User: A tyrosine on one of the target's helices stands out at this site. The target is precorrin-2 dehydrogenase from Bacteroidia, possibly just one domain of it, and the binder is a 76-residue minibinder.

Target sequence: MANQNFLPIAIDIANQKILIVGGGQSAYSKLKILQRHNAEVEILAIDVCDEIKNSGVKYMQAPYHKSYLKDYLMLYSCSNNAELDRQIEKDCREEKVLVNIHDKPSRCQFVSPAIYRHGNISVAVSSNGENVYESIRIRNLIKDKLQLED

Starting binder: HPLTLFEQLMILMDRLFRLERQGRRADKGKARVVRAKIKATIRRMAEAGDDPYLDPYALMGNVRRIAEERGMTFHY

Co-folded model of the target and the binder:
């Protein structure tokens, strides 16, 4: 395990753009979650699935180039292309764009916690990126407790 | 309160790891069946969409990574 230490934070995404590189089902799944947070998301992929096309999101059908990075706060790579992911990680670190590489937690600068929202409260459970299942189990316990406190 | 799909997945994952750790020839068929149930459960989670903050494809990636670390092969 890389000696990673993830600080739990809440980041303000107002007036910021988030880029997803990849146009398949994993990209669409990430898009839906980000849109629930009212994030401004754009998609960059050579091939874009119908769900993304029908979502109303802005998408660009083009190959990745480093020049895209200057306009984004954060990037999620859902490309399933190891060579491209290495390039994206390198470029993001150089350009100071926060990067998450799908399926490669050791290459990520940030990880997605297990999230539950109730009204204006967001609950985020993180295991320092080490145990996604335990994070989800604990998030579910908290969710169940809140519902039972009517 | 019935088991959620996530809870069912955790039980299947635990059973798979126990079967693979034992490494018995008689358990190879059982492990194959459990792997199939894991894949189906993840697909059902994606299709159900009843947890708006859960990314089932992130769970698929994690399962695949764990399988690779333990010398198992998972096909989605």
């Amino acid at each position: 395990m890389a000696n990673q230490n993830f600080l739990p934070i809440a980041i303000d995404i107002a007036n910021q753009k988030i880029l997803i590189v990849g146009g398949g089902q994993s990209a669409y799944s990430k898009l839906k979650i980000l849109q629930r947070h009212n994030a401004e998301v754009e998609i960059l992929a050579i091939d874009v699935c119908d769900e993304i096309k029908n979502s109303g999101v802005k998408y660009m059908q083009a190959p990745y180039h480093k020049s895209y990075l200057k306009d984004y706060l954060m990037l999620y790579s859902c490309s399933n292309n190891a060579e491209l992911d290495r390039q994206i990680e390198k470029d993001c670190r150089e350009e100071k764009v926060l990067v998450n590489i799908h399926d490669k937690p050791s290459r990520c600068q940030f990880v997605s916690p297990a999230i539950y929202r109730h009204g204006n409260i967001s609950v985020a459970v993180s295991s320092n990126g080490e145990n996604v299942y335990e994070s989800i189990r604990i998030r579910n316990l908290i969710k169940d407790k809140l519902q039972l406190e009517d | 309160h019935p088991l959620t799909l996530f809870e069912q997945l955790m039980i299947l994952m635990d059973r798979l790891f126990r079967l693979e750790r034992q490494g018995r020839r008689a358990d190879k068929g059982k492990a194959r069946v459990v792997r199939a149930k894991i894949k189906a459960t993840i697909r059902r989670m994606a299709e159900a969409g009843d947890d708006p903050y859960l990314d089932p494809y992130a769970l698929m990636g994690n399962v695949r990574r764990i399988a690779e670390e333990r010398g198992m092969t998972f096909h989605y």

How should I read the comparisons?

Model: Every structure and binding outcome here is computed, and none comes from an experiment. Each mutant is compared with the parent, the best binder so far. At first that is the starting design, which has no reliable placement on the target.

User: What happens with L54Q in a binder loop and L59I in helix 3?

Model: The pair is predicted to weaken binding. Leucine 54 turns polar and leucine 59 branches nearer the backbone, but neither design docks convincingly, so contacts cannot explain the result.

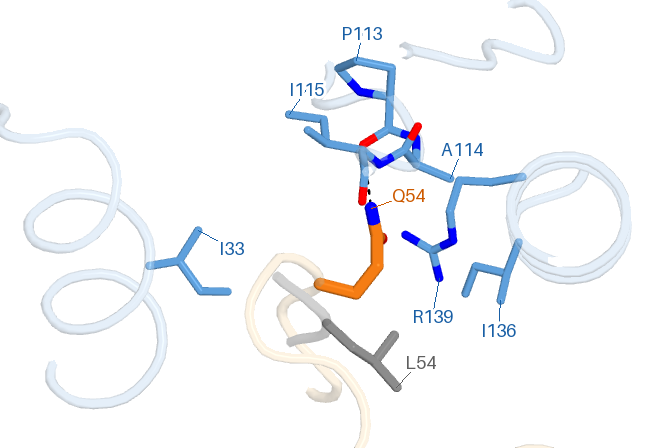
L54Q near target I33, I115 and I136, with the old side chain gray, the new one orange and target residues blue. In every panel, a dashed line is a polar contact in that particular model; some don't hold up in repeat predictions, and the text doesn't count them.

User: And L59I with the loop edit P52N?

Model: This mutant is a poorer predicted binder. Replacing proline may loosen the loop, but the pose remains uncertain and either edit could be responsible.

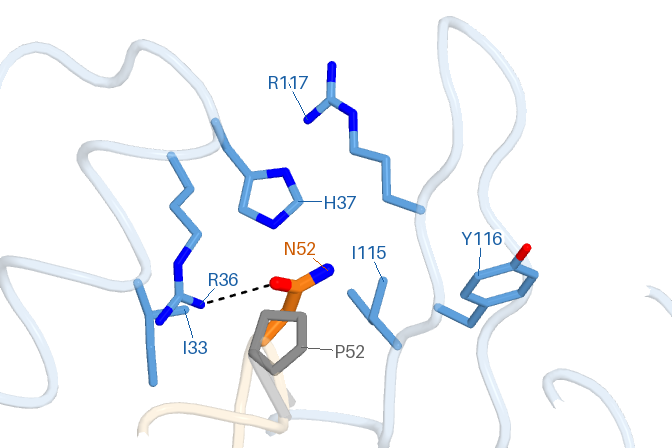
P52N near target R36, H37 and R117, with the old binder laid onto the new pose.

User: What about D51L, in the same loop?

Model: Predicted affinity is lower. A negative charge gives way to a hydrophobic side chain, with no dependable pose to show why that matters. The starting design remains the parent.

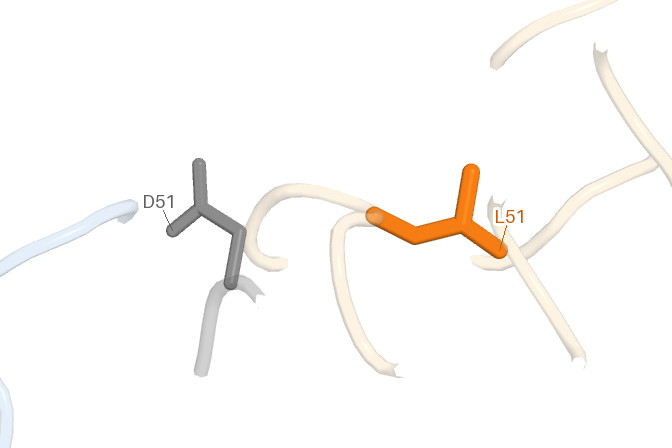
D51L, with the old binder laid onto the new pose and no target residue close enough to draw.

User: What does N62Q do in helix 3?

Model: It is predicted to strengthen binding greatly, and the binder now has a well-defined pose. Q62 hydrogen-bonds to target N131 and to the backbone of V132 and Y133, while resting against N131 and V132. Glutamine carries asparagine's amide one carbon farther out, which probably lets it reach these partners. This mutant becomes the parent.

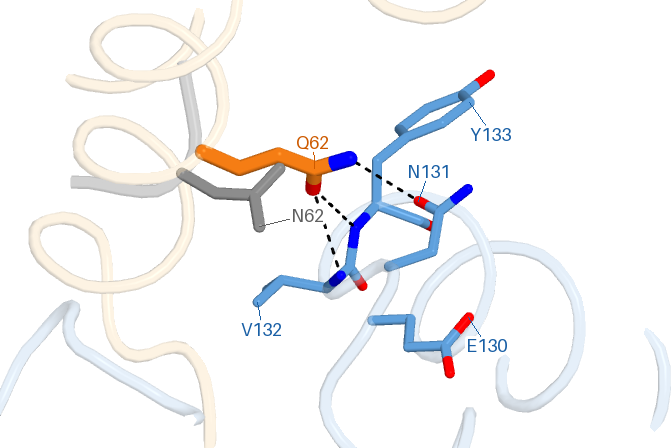
N62Q beside target N131, V132 and Y133.

User: How about M10S in helix 1 with D55R in the loop?

Model: Predicted affinity is far lower, and the pose becomes uncertain. In the parent, M10 lies against target Y133 and R137. D55 forms a salt bridge with target K30, hydrogen-bonds to S29 and touches I33. Arginine would face K30 with a like charge, a plausible cause, though the shortening at position 10 may contribute.

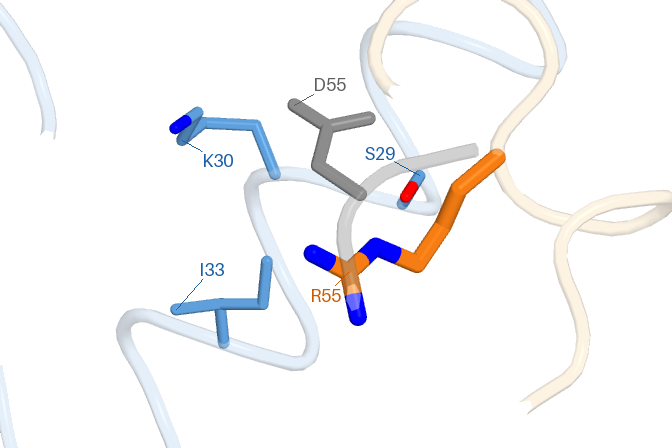
D55R near target S29, K30 and I33, with the mutant laid onto the parent's pose.

User: And Y57F with R65M, both in helix 3?

Model: That is a much poorer predicted binder, with no settled pose. The parent's Y57 rests on target Q25, S26 and S29, polar neighbours that may suit its hydroxyl. R65 makes a salt bridge and a backbone hydrogen bond with target D103 and leans on P105. Methionine cannot supply that charge, but the edits' effects cannot be separated.

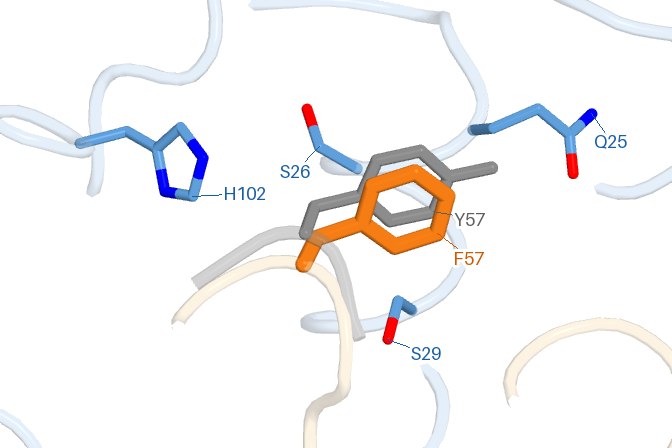
Y57F near target Q25, S26 and S29.

User: What comes of A58I, also in helix 3?

Model: It is predicted to weaken binding sharply. A58 only grazes target H102 and V132, yet with isoleucine the binder no longer docks reliably. There may be too little room for a bulky, branched side chain.

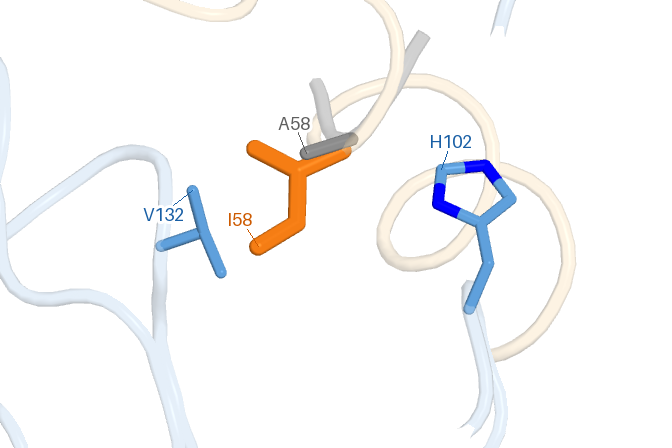
A58I beside target H102 and V132.

User: What about the loop pair Y53F and L54I?

Model: Predicted affinity is much lower, although a pose survives. Y53 nestles among target R36, H37, I115 and R117; phenylalanine, lacking the hydroxyl, loses R36. Position 54 shifts from brushing target S29, I33 and I136 to resting on I136 and R139. Either edit could be unsettling the loop's fit.

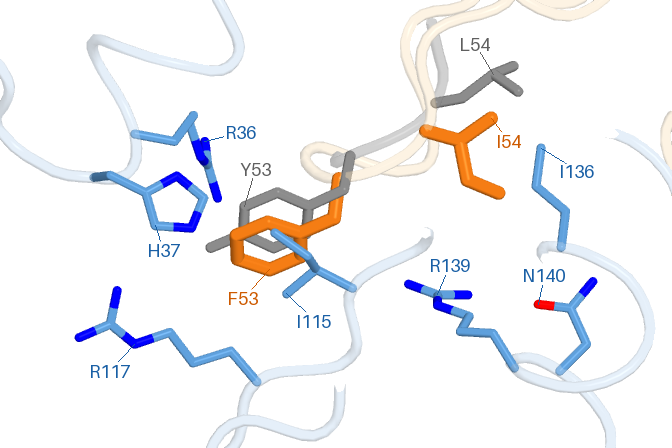
Y53F and L54I near target R36, H37, I115, R117, I136 and R139.

User: And D55N together with R65M?

Model: The mutant is a far poorer predicted binder and cannot be placed with confidence. Both edits neutralize salt-bridging residues: D55 pairs with target K30, and R65 with target D103. That suggests charge pairing matters, without showing which pair matters more.

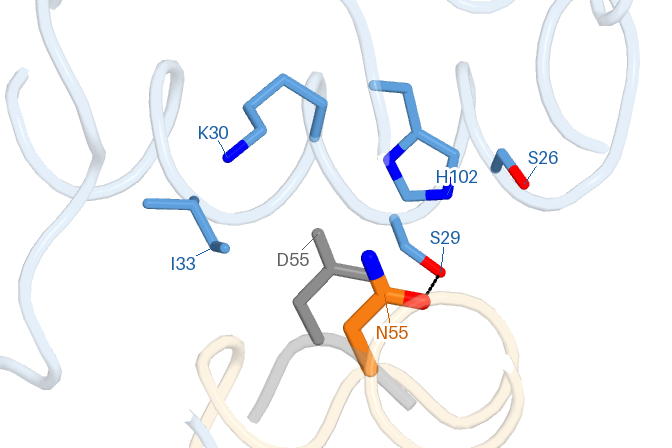
D55N near target S29, K30 and I33.

User: How do A58S and Q62H fare in helix 3?

Model: They are predicted to weaken binding greatly, leaving no clear pose. Histidine's rigid ring probably cannot reproduce glutamine's hydrogen bonds to target N131 and the nearby backbone. Serine also brings a hydroxyl close to target V132, so the loss cannot be assigned to position 62 alone.

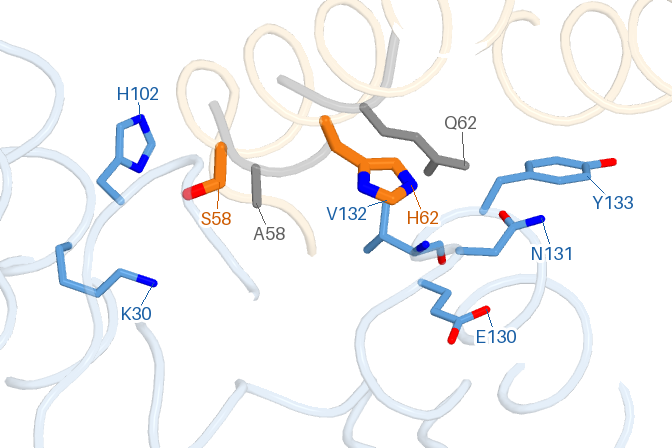
Q62H and A58S near target H102, N131, V132 and Y133.

User: What about M10E in helix 1 with E47A in helix 2?

Model: Predicted affinity is higher, and this mutant becomes the parent. E10 keeps methionine's contact with target Y133 but loses R137, and position 47 has no lasting contact either way. Elsewhere, binder Y76 gains a hydrogen bond to target D103. The benefit may be indirect, since contacts at the edited positions do not explain it.

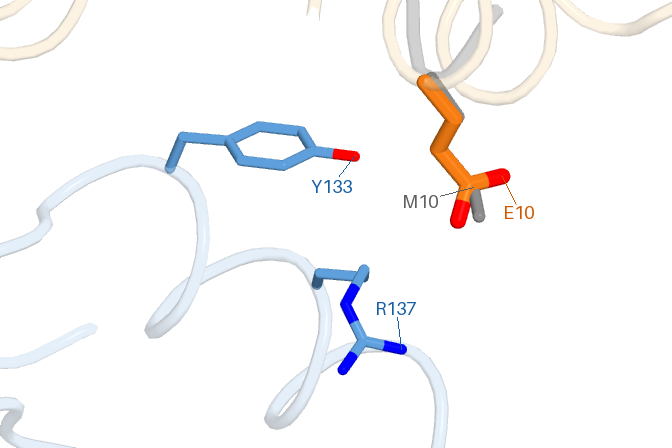
M10E near target Y133 and R137.

User: And Y53W in the loop with L59F in helix 3?

Model: This is a much poorer predicted binder. In this parent Y53 also touches target I33, which tryptophan trades for Y116. F59 keeps leucine's neighbours, target V132, Y133 and I136, and binder L54 picks up I136. However, Q62 loses its hydrogen bonds to target N131 and Y133, and R65 its salt bridge to D103. The added bulk may displace helix 3.

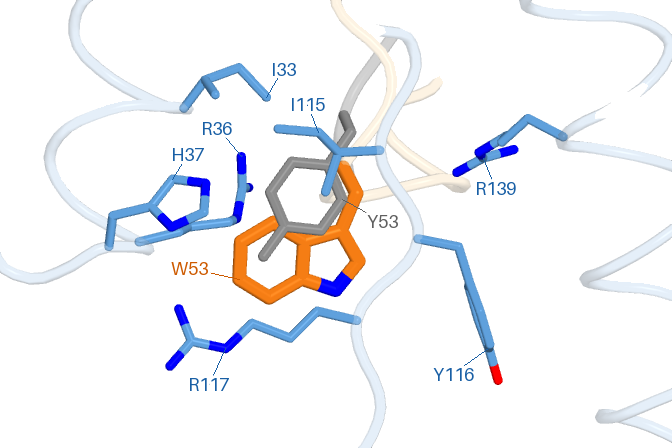
Y53W among target I33, R36, H37, I115, Y116 and R117.

User: What follows from M13L in helix 1 and Y53H in the loop?

Model: Predicted affinity is far lower, and the placement becomes unreliable. The parent's M13 lies against target Y133, where leucine would have less reach. Histidine is smaller than tyrosine and may fill the patch around target H37 and I115 less well. Both explanations are tentative.

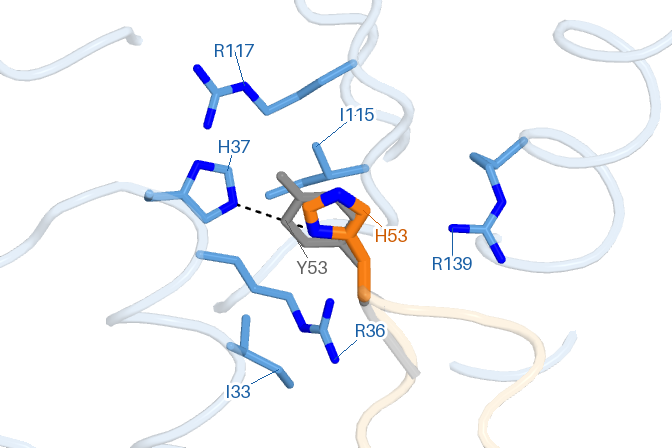
Y53H near target I33, R36, H37, I115 and R117.

User: How about R35L and A46E, both in helix 2?

Model: They are predicted to strengthen binding, and both are carried forward. Neither position touches the target consistently, before or after. Binder D55 regains contact with target I33, and Y76 gains a hydrogen bond to target H102. A subtle change in the binder's fold or charge could be responsible, but the cause is unclear.

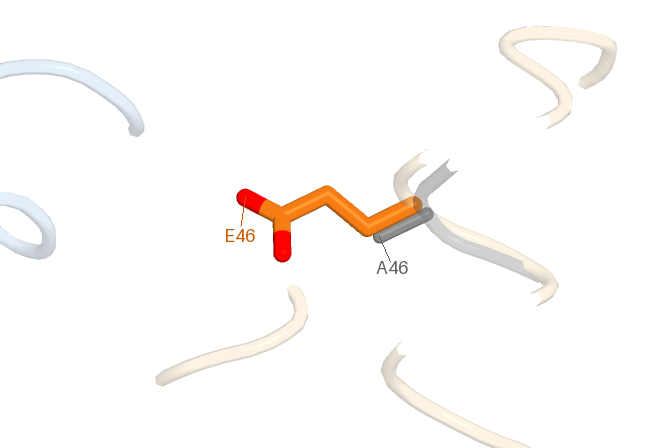
A46E, with no target residue close enough to draw.

User: What does L59Y do in helix 3?

Model: It is predicted to weaken binding substantially. Tyrosine keeps target Y133 and I136 but loses V132. Binder F6 comes away from Y133 and I136, and L9 from Y133. New salt bridges, from binder E46 to target K32 and binder D51 to target K143, do not compensate, nor does L54 reaching I136. The larger ring probably crowds helix 1 off the target.

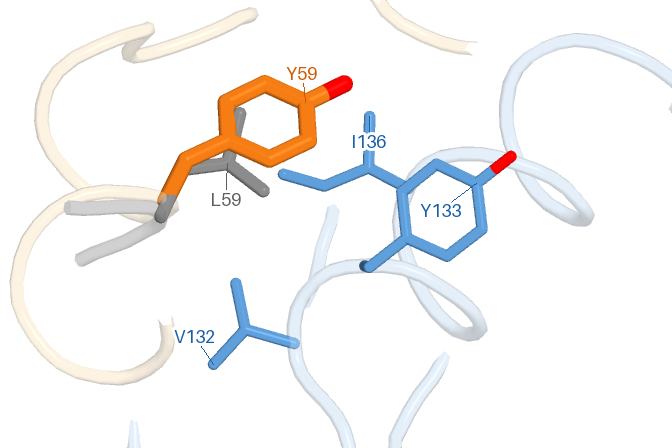
L59Y beside target V132, Y133 and I136.

User: And P56A with R70H, in helix 3?

Model: Predicted affinity is about the same, so the parent stays. Alanine loses proline's glancing contact with target S29, and position 70 remains uninvolved. Binder D55 loses its hydrogen bond to S29 while R64 meets target D103, changes that may be minor or may offset each other.

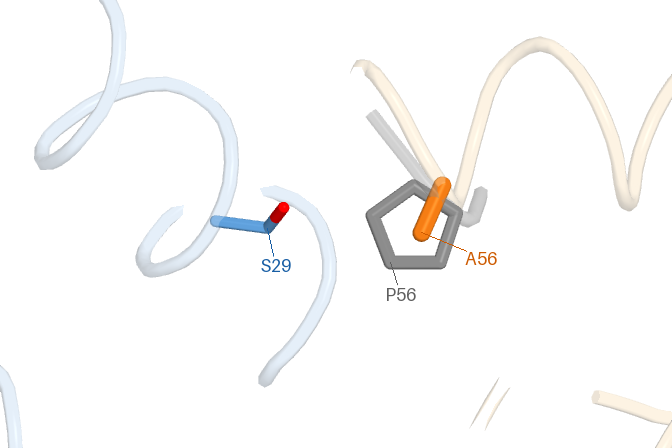
P56A near target S29.

User: What about L19F in helix 1?

Model: Predicted binding is essentially unchanged, and the edit is not kept. Neither side chain makes sustained contact with the target, which probably explains the tolerance.

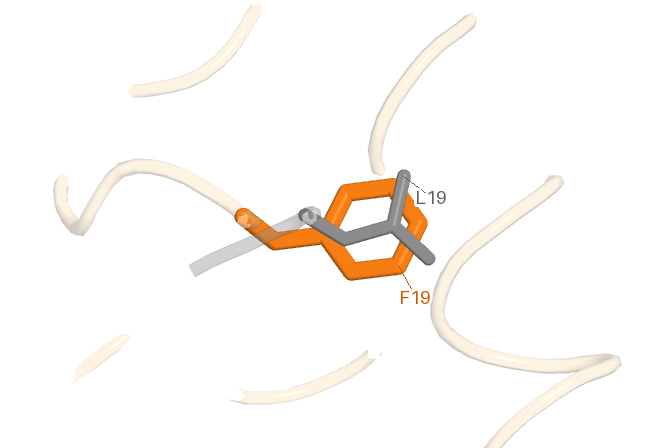
L19F, with no target residue close enough to draw.

User: Which design is best overall?

Model: The one carrying N62Q, M10E, E47A, R35L and A46E. It is a far better predicted binder than the start, with a confidently modelled interface.

Final binder: HPLTLFEQLEILMDRLFRLERQGRRADKGKARVVLAKIKATIRRMEAAGDDPYLDPYALMGQVRRIAEERGMTFHY

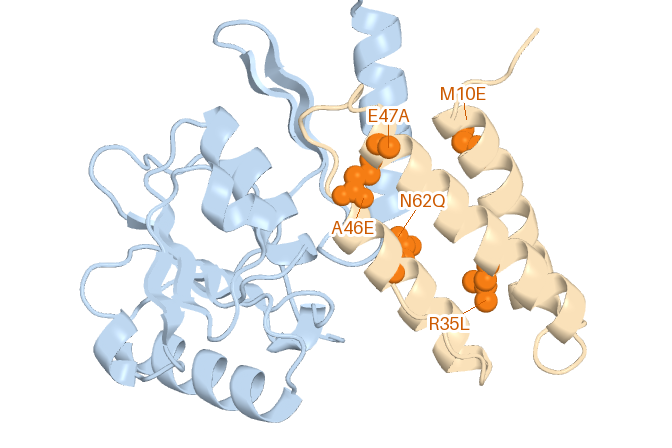
The final complex, with the target pale blue, the binder pale orange and the side chains that differ from the start as orange spheres.

User: So what does this target want from a binder?

Model: The predictions favor hydrophobic cover around target Y133, edged with well-placed polar groups. Binder F6, L9, E10, M13, F17 and L59 surround that tyrosine. The clearest single gain comes from glutamine at 62, which reaches target N131 and the backbone of V132 and Y133. Beside it, the predictions favor small alanine at 58 and leucine at 59.

Around the edge, the favored design pairs opposite charges: binder D55 with target K30, D51 with target R139, and R64 and R65 with target D103. Its tyrosines meet partly polar patches: Y53 at target R36, H37, I115 and R117, Y57 at target Q25, S26 and S29, and Y76 at target H102 and D103.

The predictions disfavor extra bulk at 58 or 59. They also argue against replacing Y53 or Q62 or removing the charges at 55 and 65, though that evidence comes largely from paired edits.